# Reshaping a minibinder against deoxyribose-phosphate aldolase

Our target was deoxyribose-phosphate aldolase from Corynebacterium, possibly just one domain of it: MVLTPTRVDIPAALAQARSTGEKVVLPAGWVQPTEGLYDGATVIAAVAYPTGTSHSLIKATEARFAVQCGASEILLALDASATEENALIADIMAVREAVSEQVPVWLHEGFAGQVPQHVQDLTGARVLHVAGVGGLL

Our starting point was this 92-residue minibinder: SEARDFLRELRDAFESGSGPERVRRMFSVLSRYLERLAERGEDDPEALAAAEKLFNALSDVVIAIYRKQEDGERVDMDDVEAELERLIRANN

The predicted pose of the binder on its target:
């Protein structure tokens, strides 16, 4: 199960995560300001959230920095208007290669219909079921 | 040079594997090269934009290799390397 707190609820969500083994999803821009508060909780950084419209190299940099600041996993937002498979592969692969192979790279569940199974297999990215990110539904 | 190192590493990645793993290794080489160029351009928007354009062009070539493999077509790395070198020079 995955917790998706608003900014004011982050401390409570981290405490719950430590207690239950649940993971916490934060917009990547909130990872640095909350660095040092995780105390064993698993934090998933939501990269390019919510629109997914930044360039692949910018997404890659955001992911790498989030991991450097203590995120353990990545949730990648894709551009919902991008239907060209090669562009999807390149976008996901830029982020996959920016972080250690030990760092899971997830795709928001809203992209499950957009990303064919063979692209998920090629890139190693998998779908994560979350209701929202940072209090957004 | 960085470009020569990139092309050599890309060829090594292609020749050392097969199937989807080959493509992943080639993307690893590509991503490292272009992230270094993008980092050097942090203070220079033109350099960053050039790195972004180059990423789009070079990633298309790598994905074309994957498509040829899926279709059972042969890939001539001498031709690929020549094309990548041309794209890198044109982006200078």
């Amino acid at each position: 199960m995955v917790l998706t707190p608003t900014r004011v609820d982050i401390p409570a969500a981290l405490a719950q995560a430590r207690s239950t083994g649940e993971k916490v999803v934060l917009p990547a821009g909130w990872v640095q300001p909350t660095e040092g508060l995780y105390d064993g909780a698993t934090v998933i950084a939501a990269v390019a959230y919510p629109t997914g419209t930044s360039h692949s190299l910018i997404k890659a940099t955001e992911a790498r920095f989030a991991v450097q600041c203590g995120a353990s996993e990545i949730l990648l937002a894709l551009d919902a208007s991008a239907t060209e498979e090669n562009a999807l592969i390149a976008d996901i692969m830029a982020v996959r290669e920016a972080v250690s192979e030990q760092v899971p790279v997830w795709l928001h569940e809203g992209f499950a219909g957009q990303v064919p199974q063979h692209v998920q297999d090629l890139t190693g990215a998998r779908v994560l079921h979350v209701a929202g990110v940072g209090g957004l539904l | 040079s960085e470009a020569r190192d990139f092309l050599r590493e890309l060829r090594d990645a292609f020749e050392s594997g097969s199937g989807p793993e080959r493509v992943r290794r080639m993307f690893s080489v590509l991503s490292r090269y272009l992230e270094r160029l993008a980092e050097r351009g942090e203070d220079d928007p033109e350099a960053l934009a050039a790195a972004e354009k180059l990423f789009n062009a070079l990633s298309d070539v790598v994905i074309a290799i994957y498509r040829k493999q899926e279709d059972g077509e042969r890939v001539d790395m001498d031709d690929v390397e020549a094309e990548l070198e041309r794209l890198i020079r044109a982006n200078n």

Let's get our bearings. The binder's second and third helices lay against a mostly helical site. The target offered hydrophobic surface at Leu57, Ile89, Ala90, Met93, Ala94 and Leu122, along with polar groups at His55, Arg64, Glu85, Asn86 and Glu97. Every structure and binding effect here was computed, and would need confirming by experiment.

## p.Phe55Ser/p.Arg67Lys

We began in helix 3. Binder Phe55 lay across target His55, Ser56, Leu57, Ala90 and Ala94, while binder Arg67 made a salt bridge to target Glu85 and a hydrogen bond to Asn86.

With these replacements, the modelled binder held the target far less firmly. No reliable pose emerged. Lysine kept the charge, but serine probably left a hollow where the ring had been.

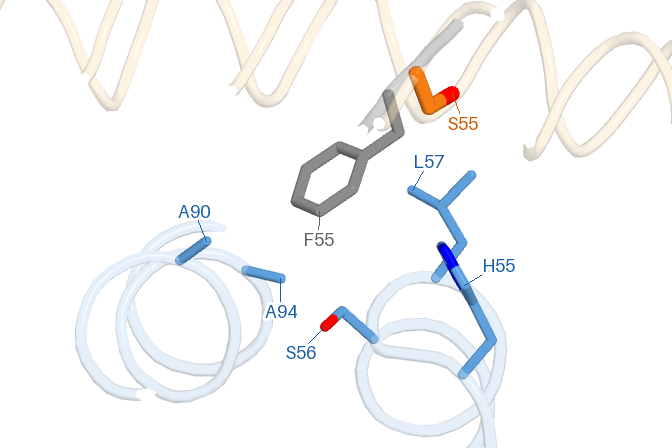
Binder p.Phe55Ser, laid onto the earlier pose near target His55, Leu57 and Ala94, with the old side chain gray, the new one orange and target residues blue. Here and below, any dashes link polar atoms that lie close in one sampled model; only those that persist from model to model count as bonds in the text.

## p.Arg24Tyr/p.Tyr66Phe

Binder Arg24 touched target Met93 and hydrogen-bonded to the backbone of Asp121 and Leu122. Binder Tyr66 also met that leucine.

With this pair in place, the binder was predicted to underperform the running best badly. Its placement was uncertain, but tyrosine plausibly could not reproduce arginine's backbone bonds.

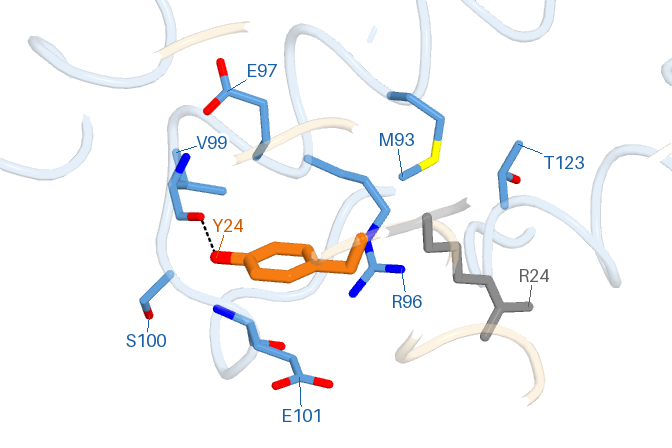
Binder p.Arg24Tyr with target Met93, Arg96 and Glu97.

## p.Glu52Val/p.Phe55Ile

Binder Glu52 rested on target His55, beside the patch covered by binder Phe55.

This variant was expected to bind far less tightly than the running best, and had no convincing pose. Both newcomers branch at the beta carbon, which helices tend to dislike, and isoleucine lacks a ring's breadth.

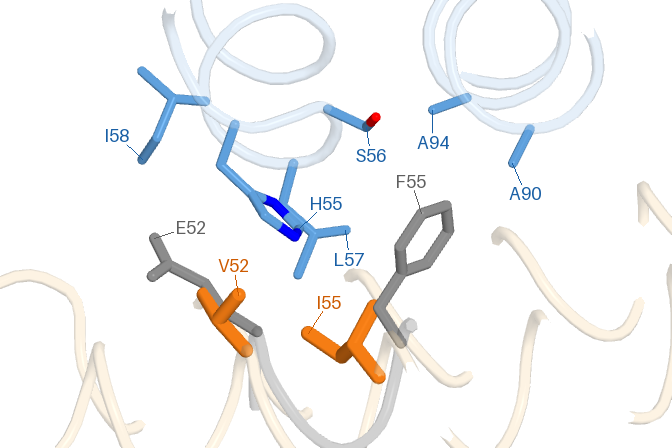
Binder p.Glu52Val/p.Phe55Ile, laid onto the earlier pose near target His55, Leu57 and Ala90.

## p.Phe27Met/p.Glu52Trp

Over in helix 2, binder Phe27 pressed against target Ala90 and Met93. Its replacement came with another at binder Glu52, by target His55.

Were the binder to take on both, the predicted result would be a large loss of binding. Without a dependable pose, we could only suspect that flexible methionine filled the ring's space poorly, or that tryptophan was too bulky.

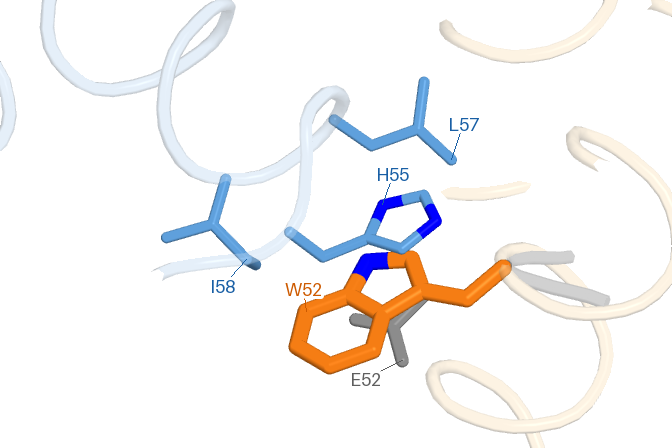
Binder p.Glu52Trp, laid onto the earlier pose near target His55, Leu57 and Ile58.

## p.Glu52Met/p.Gln69Ile

Again binder Glu52 gave up its place on target His55, while binder Gln69 had no lasting target contact.

Judged against the running best, this variant's computed hold was looser. It found no settled pose, so contacts could not explain why.

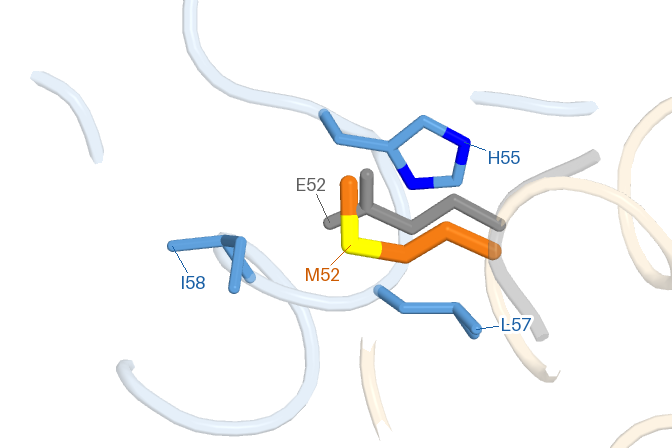
Binder p.Glu52Met with target His55, Leu57 and Ile58.

## p.Phe27Leu/p.Tyr66Ile

Here we had two binder rings, Phe27 on target Ala90 and Met93, and Tyr66 on target Leu122.

With both replaced, the binder was predicted to hold the target much less firmly. The pose was unresolved; perhaps the smaller side chains covered too little hydrophobic surface.

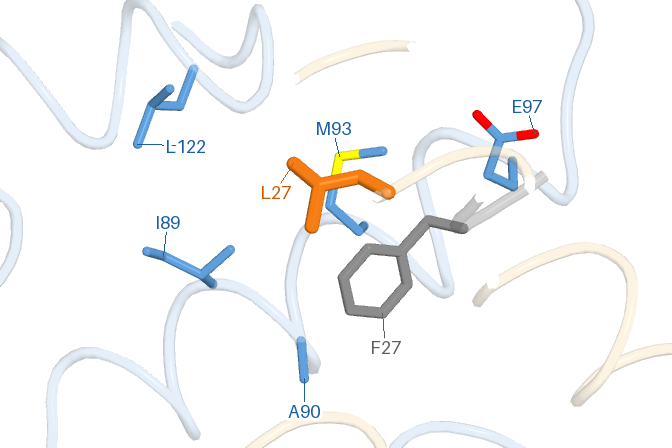
Binder p.Phe27Leu with target Ile89, Ala90 and Met93.

## p.Ser28Pro/p.Arg67Ala

Binder Ser28 sat against target Glu97, and binder Arg67 engaged target Glu85 and Asn86.

With these in place, the modelled binder fell far short of the running best and lacked a trustworthy pose. Proline probably disturbed helix 2, and alanine has no polar group to offer Glu85.

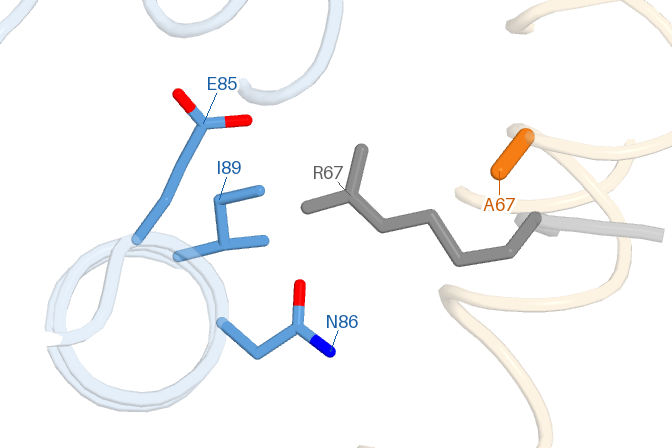
Binder p.Arg67Ala with target Glu85, Asn86 and Ile89.

## p.Arg24Met/p.Ile63Gly

Recall that binder Arg24 bonded to the target backbone at Asp121 and Leu122. Binder Ile63 nestled against target Asn86 and Ile89.

This variant was expected to bind much less tightly than the running best. No clear pose appeared. Methionine's side chain cannot donate those bonds, and glycine removes packing and loosens helices, so either could have mattered.

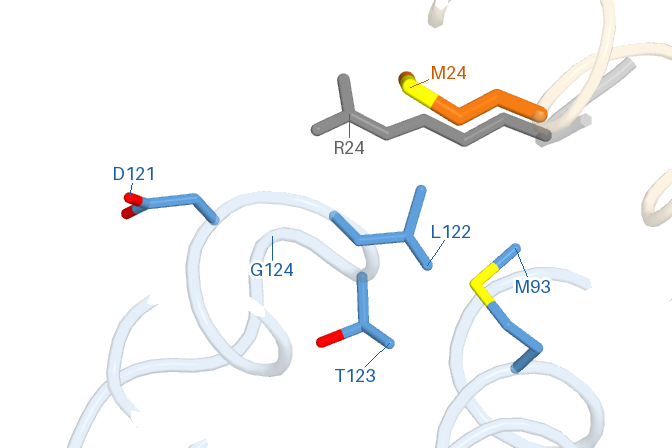
Binder p.Arg24Met, laid onto the earlier pose near target Met93, Asp121 and Leu122.

## p.Ser28Tyr/p.Glu52Gln

Binder Ser28 touched target Glu97, and binder Glu52 touched target His55.

Taking on this pair would, by prediction, cost a great deal of binding. The binder could not be placed reliably, though tyrosine may have crowded a spot sized for serine.

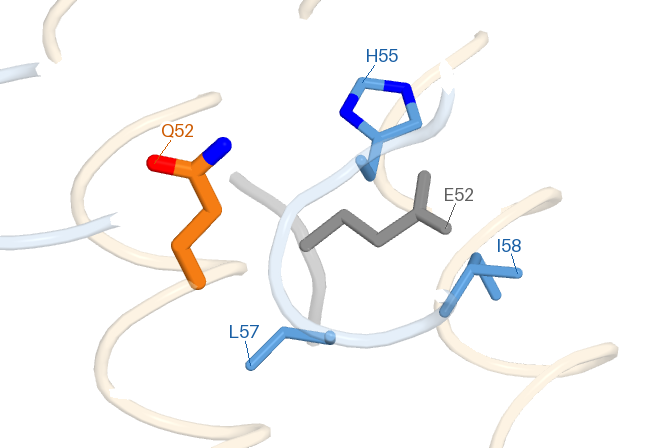
Binder p.Glu52Gln with target His55, Leu57 and Ile58.

## p.Leu34Phe/p.Phe55Tyr

Binder Leu34 only grazed target Leu57, which belonged to the patch under binder Phe55.

Judged against the running best, the starting design until then, this variant's predicted hold was firmer, and both replacements were carried forward. Binder Phe34 now rested on Leu57. Binder Tyr55 kept most of the old packing and hydrogen-bonded to the target backbone at Ala90 and Ala94, although binder Asn56 lost its bond to target His55. Fuller coverage and a polar anchor may both have helped.

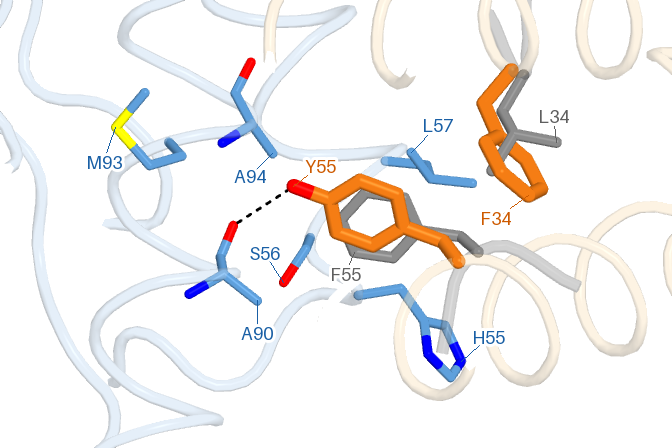
Binder p.Leu34Phe/p.Phe55Tyr with target Leu57, Ala90 and Ala94.

## p.Glu52Met/p.Asn56Asp

By now binder Glu52 touched target His55 and Ser56 and bonded to the backbone of Ser56 and Leu57. Binder Asn56 just brushed target Ala90.

With these replacements, the modelled binder held the target far more firmly and became the running best. Binder Met52 lay against target His55 and Ile58, its backbone bonding to the histidine. Binder Asp56 also touched and hydrogen-bonded to His55, while Tyr55 lost its bond to target Ala94.

Enclosing the histidine probably helped. But notice that Met52 had appeared in a weaker prediction earlier, so its value may have depended on its neighbours.

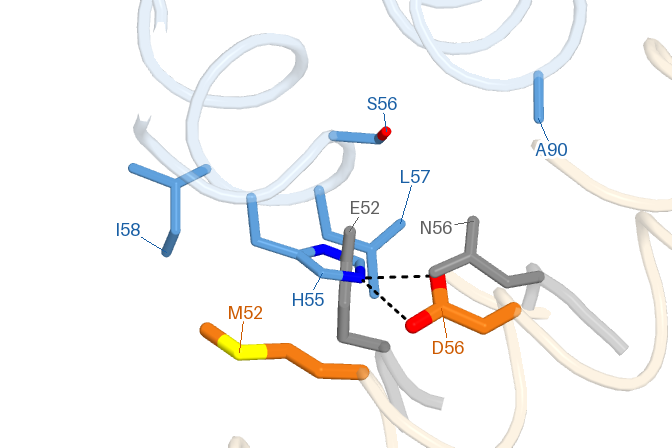
Binder p.Glu52Met/p.Asn56Asp with target His55, Leu57 and Ile58.

## p.Pro20Leu/p.Arg67Glu

Binder Pro20 had come to touch target Leu122, and binder Arg67 still engaged target Glu85 and Asn86.

With this pair in place, the binder was predicted to underperform the running best. Binder Leu20 kept its contact, but Glu67 lost the salt bridge and scarcely reached Asn86. Repulsion from the target's Glu85 was a likely contributor.

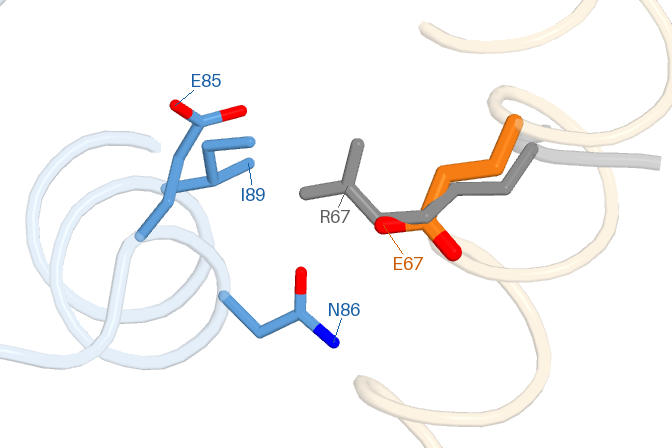
Binder p.Arg67Glu with target Glu85, Asn86 and Ile89.

## p.Met52Leu/p.Ile63Ala

Binder Met52 covered target His55 and Ile58, and binder Ile63 met target Asn86 and Ile89.

This variant was expected to bind far less tightly than the running best. Binder Leu52 kept His55 but traded Ile58 for Leu57. Binder Ala63 retained its partners, presumably with less buried surface. Shorter reach at either position could have been responsible.

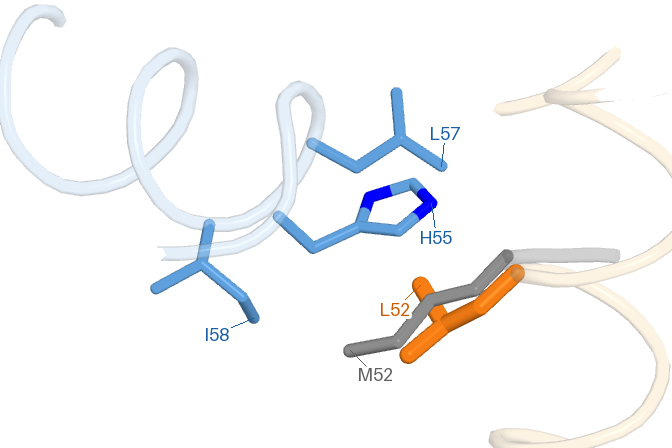
Binder p.Met52Leu with target His55, Leu57 and Ile58.

## p.Phe34Tyr/p.Arg67Gln

Binder Phe34 sat on target Leu57, and binder Arg67 paired with target Glu85 and Asn86.

Were the binder to adopt both replacements, we would predict a large loss of binding. Binder Tyr34 still met Leu57, and Gln67 bonded to Asn86 but left Glu85 behind. That missing partnership, or a hydroxyl beside a hydrophobic leucine, may have hurt.

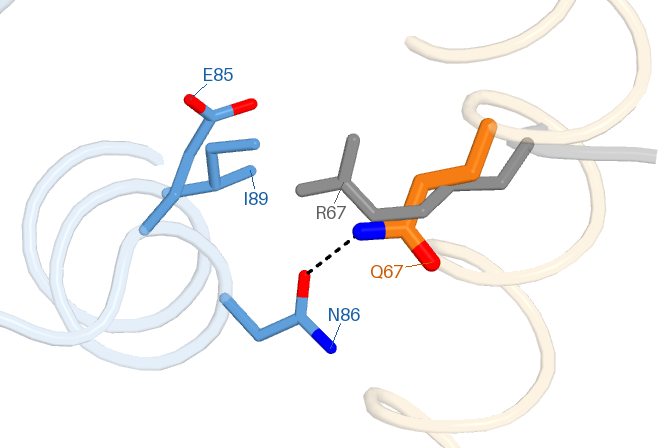
Binder p.Arg67Gln with target Glu85, Asn86 and Ile89.

## p.Pro20Arg/p.Tyr55Val

Binder Pro20 touched target Leu122. Binder Tyr55 spanned target His55, Ser56, Leu57 and Ala90, bonding to the alanine's backbone.

Against the running best, this variant's computed hold was looser. Binder Arg20 added contact with target Asp121, but Val55 reached only His55 and Leu57, and binder Phe34 came off Leu57. Valine was probably too short to bridge the patch.

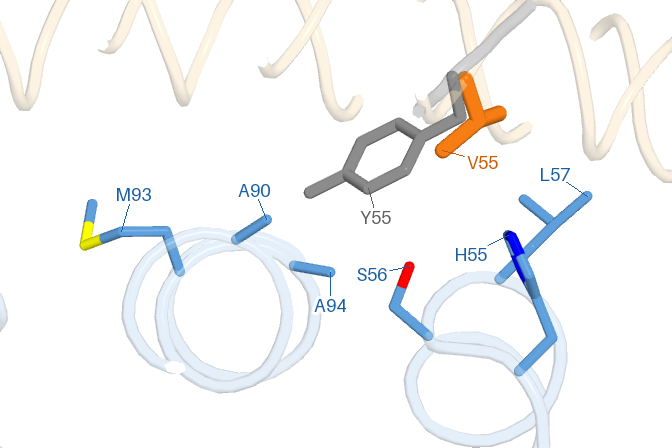
Binder p.Tyr55Val with target His55, Leu57 and Ala90.

## p.Arg67Tyr/p.Glu70Arg

Binder Arg67 held its salt bridge to target Glu85 and its bond to Asn86, while binder Glu70 had no regular partner.

With these replacements, the binder was predicted to hold the target more firmly, and both were kept. Binder Tyr67 hydrogen-bonded to Glu85, and Asp60 picked up Asn86. Binder Arg70 and Tyr66 both bonded to target His118. Apparently the salt bridge was dispensable when hydrogen bonds engaged its partners and extended the interface.

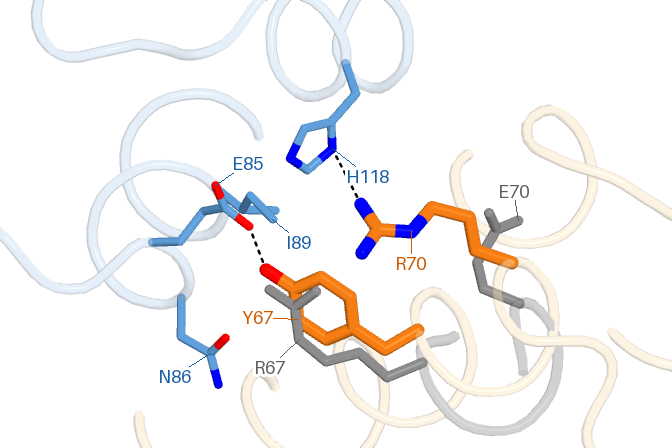
Binder p.Arg67Tyr/p.Glu70Arg with target Glu85, Asn86 and His118.

## What the predictions favored

That variant was the overall best, with a confidently modelled interface and far better predicted binding than the start. It carried p.Leu34Phe/p.Glu52Met/p.Phe55Tyr/p.Asn56Asp/p.Arg67Tyr/p.Glu70Arg.

Here is its sequence: SEARDFLRELRDAFESGSGPERVRRMFSVLSRYFERLAERGEDDPEALAAAMKLYDALSDVVIAIYYKQRDGERVDMDDVEAELERLIRANN

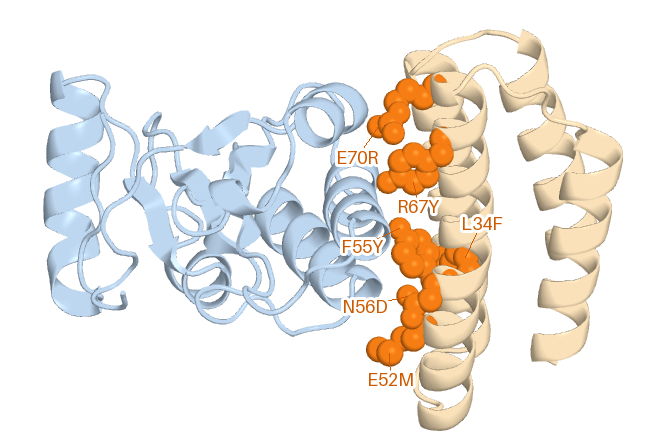
The whole final complex, with the target pale blue, the binder pale orange and side chains that differ from the start as orange spheres.

So what did this target want? Replacements always came in pairs, so individual credit remains an inference. The predictions favored substantial hydrophobic side chains on the binder: Phe27 against target Ile89 and Met93, Phe34 against Leu57, and Ile63 against Ile89. At binder position 55 they favored a ring, especially a tyrosine able to bond to the target's Ala90 backbone. Target His55 suited the binder's long, flexible Met52 together with Asp56.

Around that core, they favored well-placed polar groups. Binder Arg24 met the target backbone at Asp121 and Leu122, Ser28 met Glu97, Glu35 met Arg64, and Asp60 met Asn86. Binder position 67 suited a long hydrogen-bond donor reaching target Glu85, with Tyr66 and Arg70 engaging target His118.

On the binder, the predictions argued against shrinking positions 27, 55 or 63, removing Arg24, putting proline or a bulky ring at 28, and presenting a negative charge to the target's Glu85.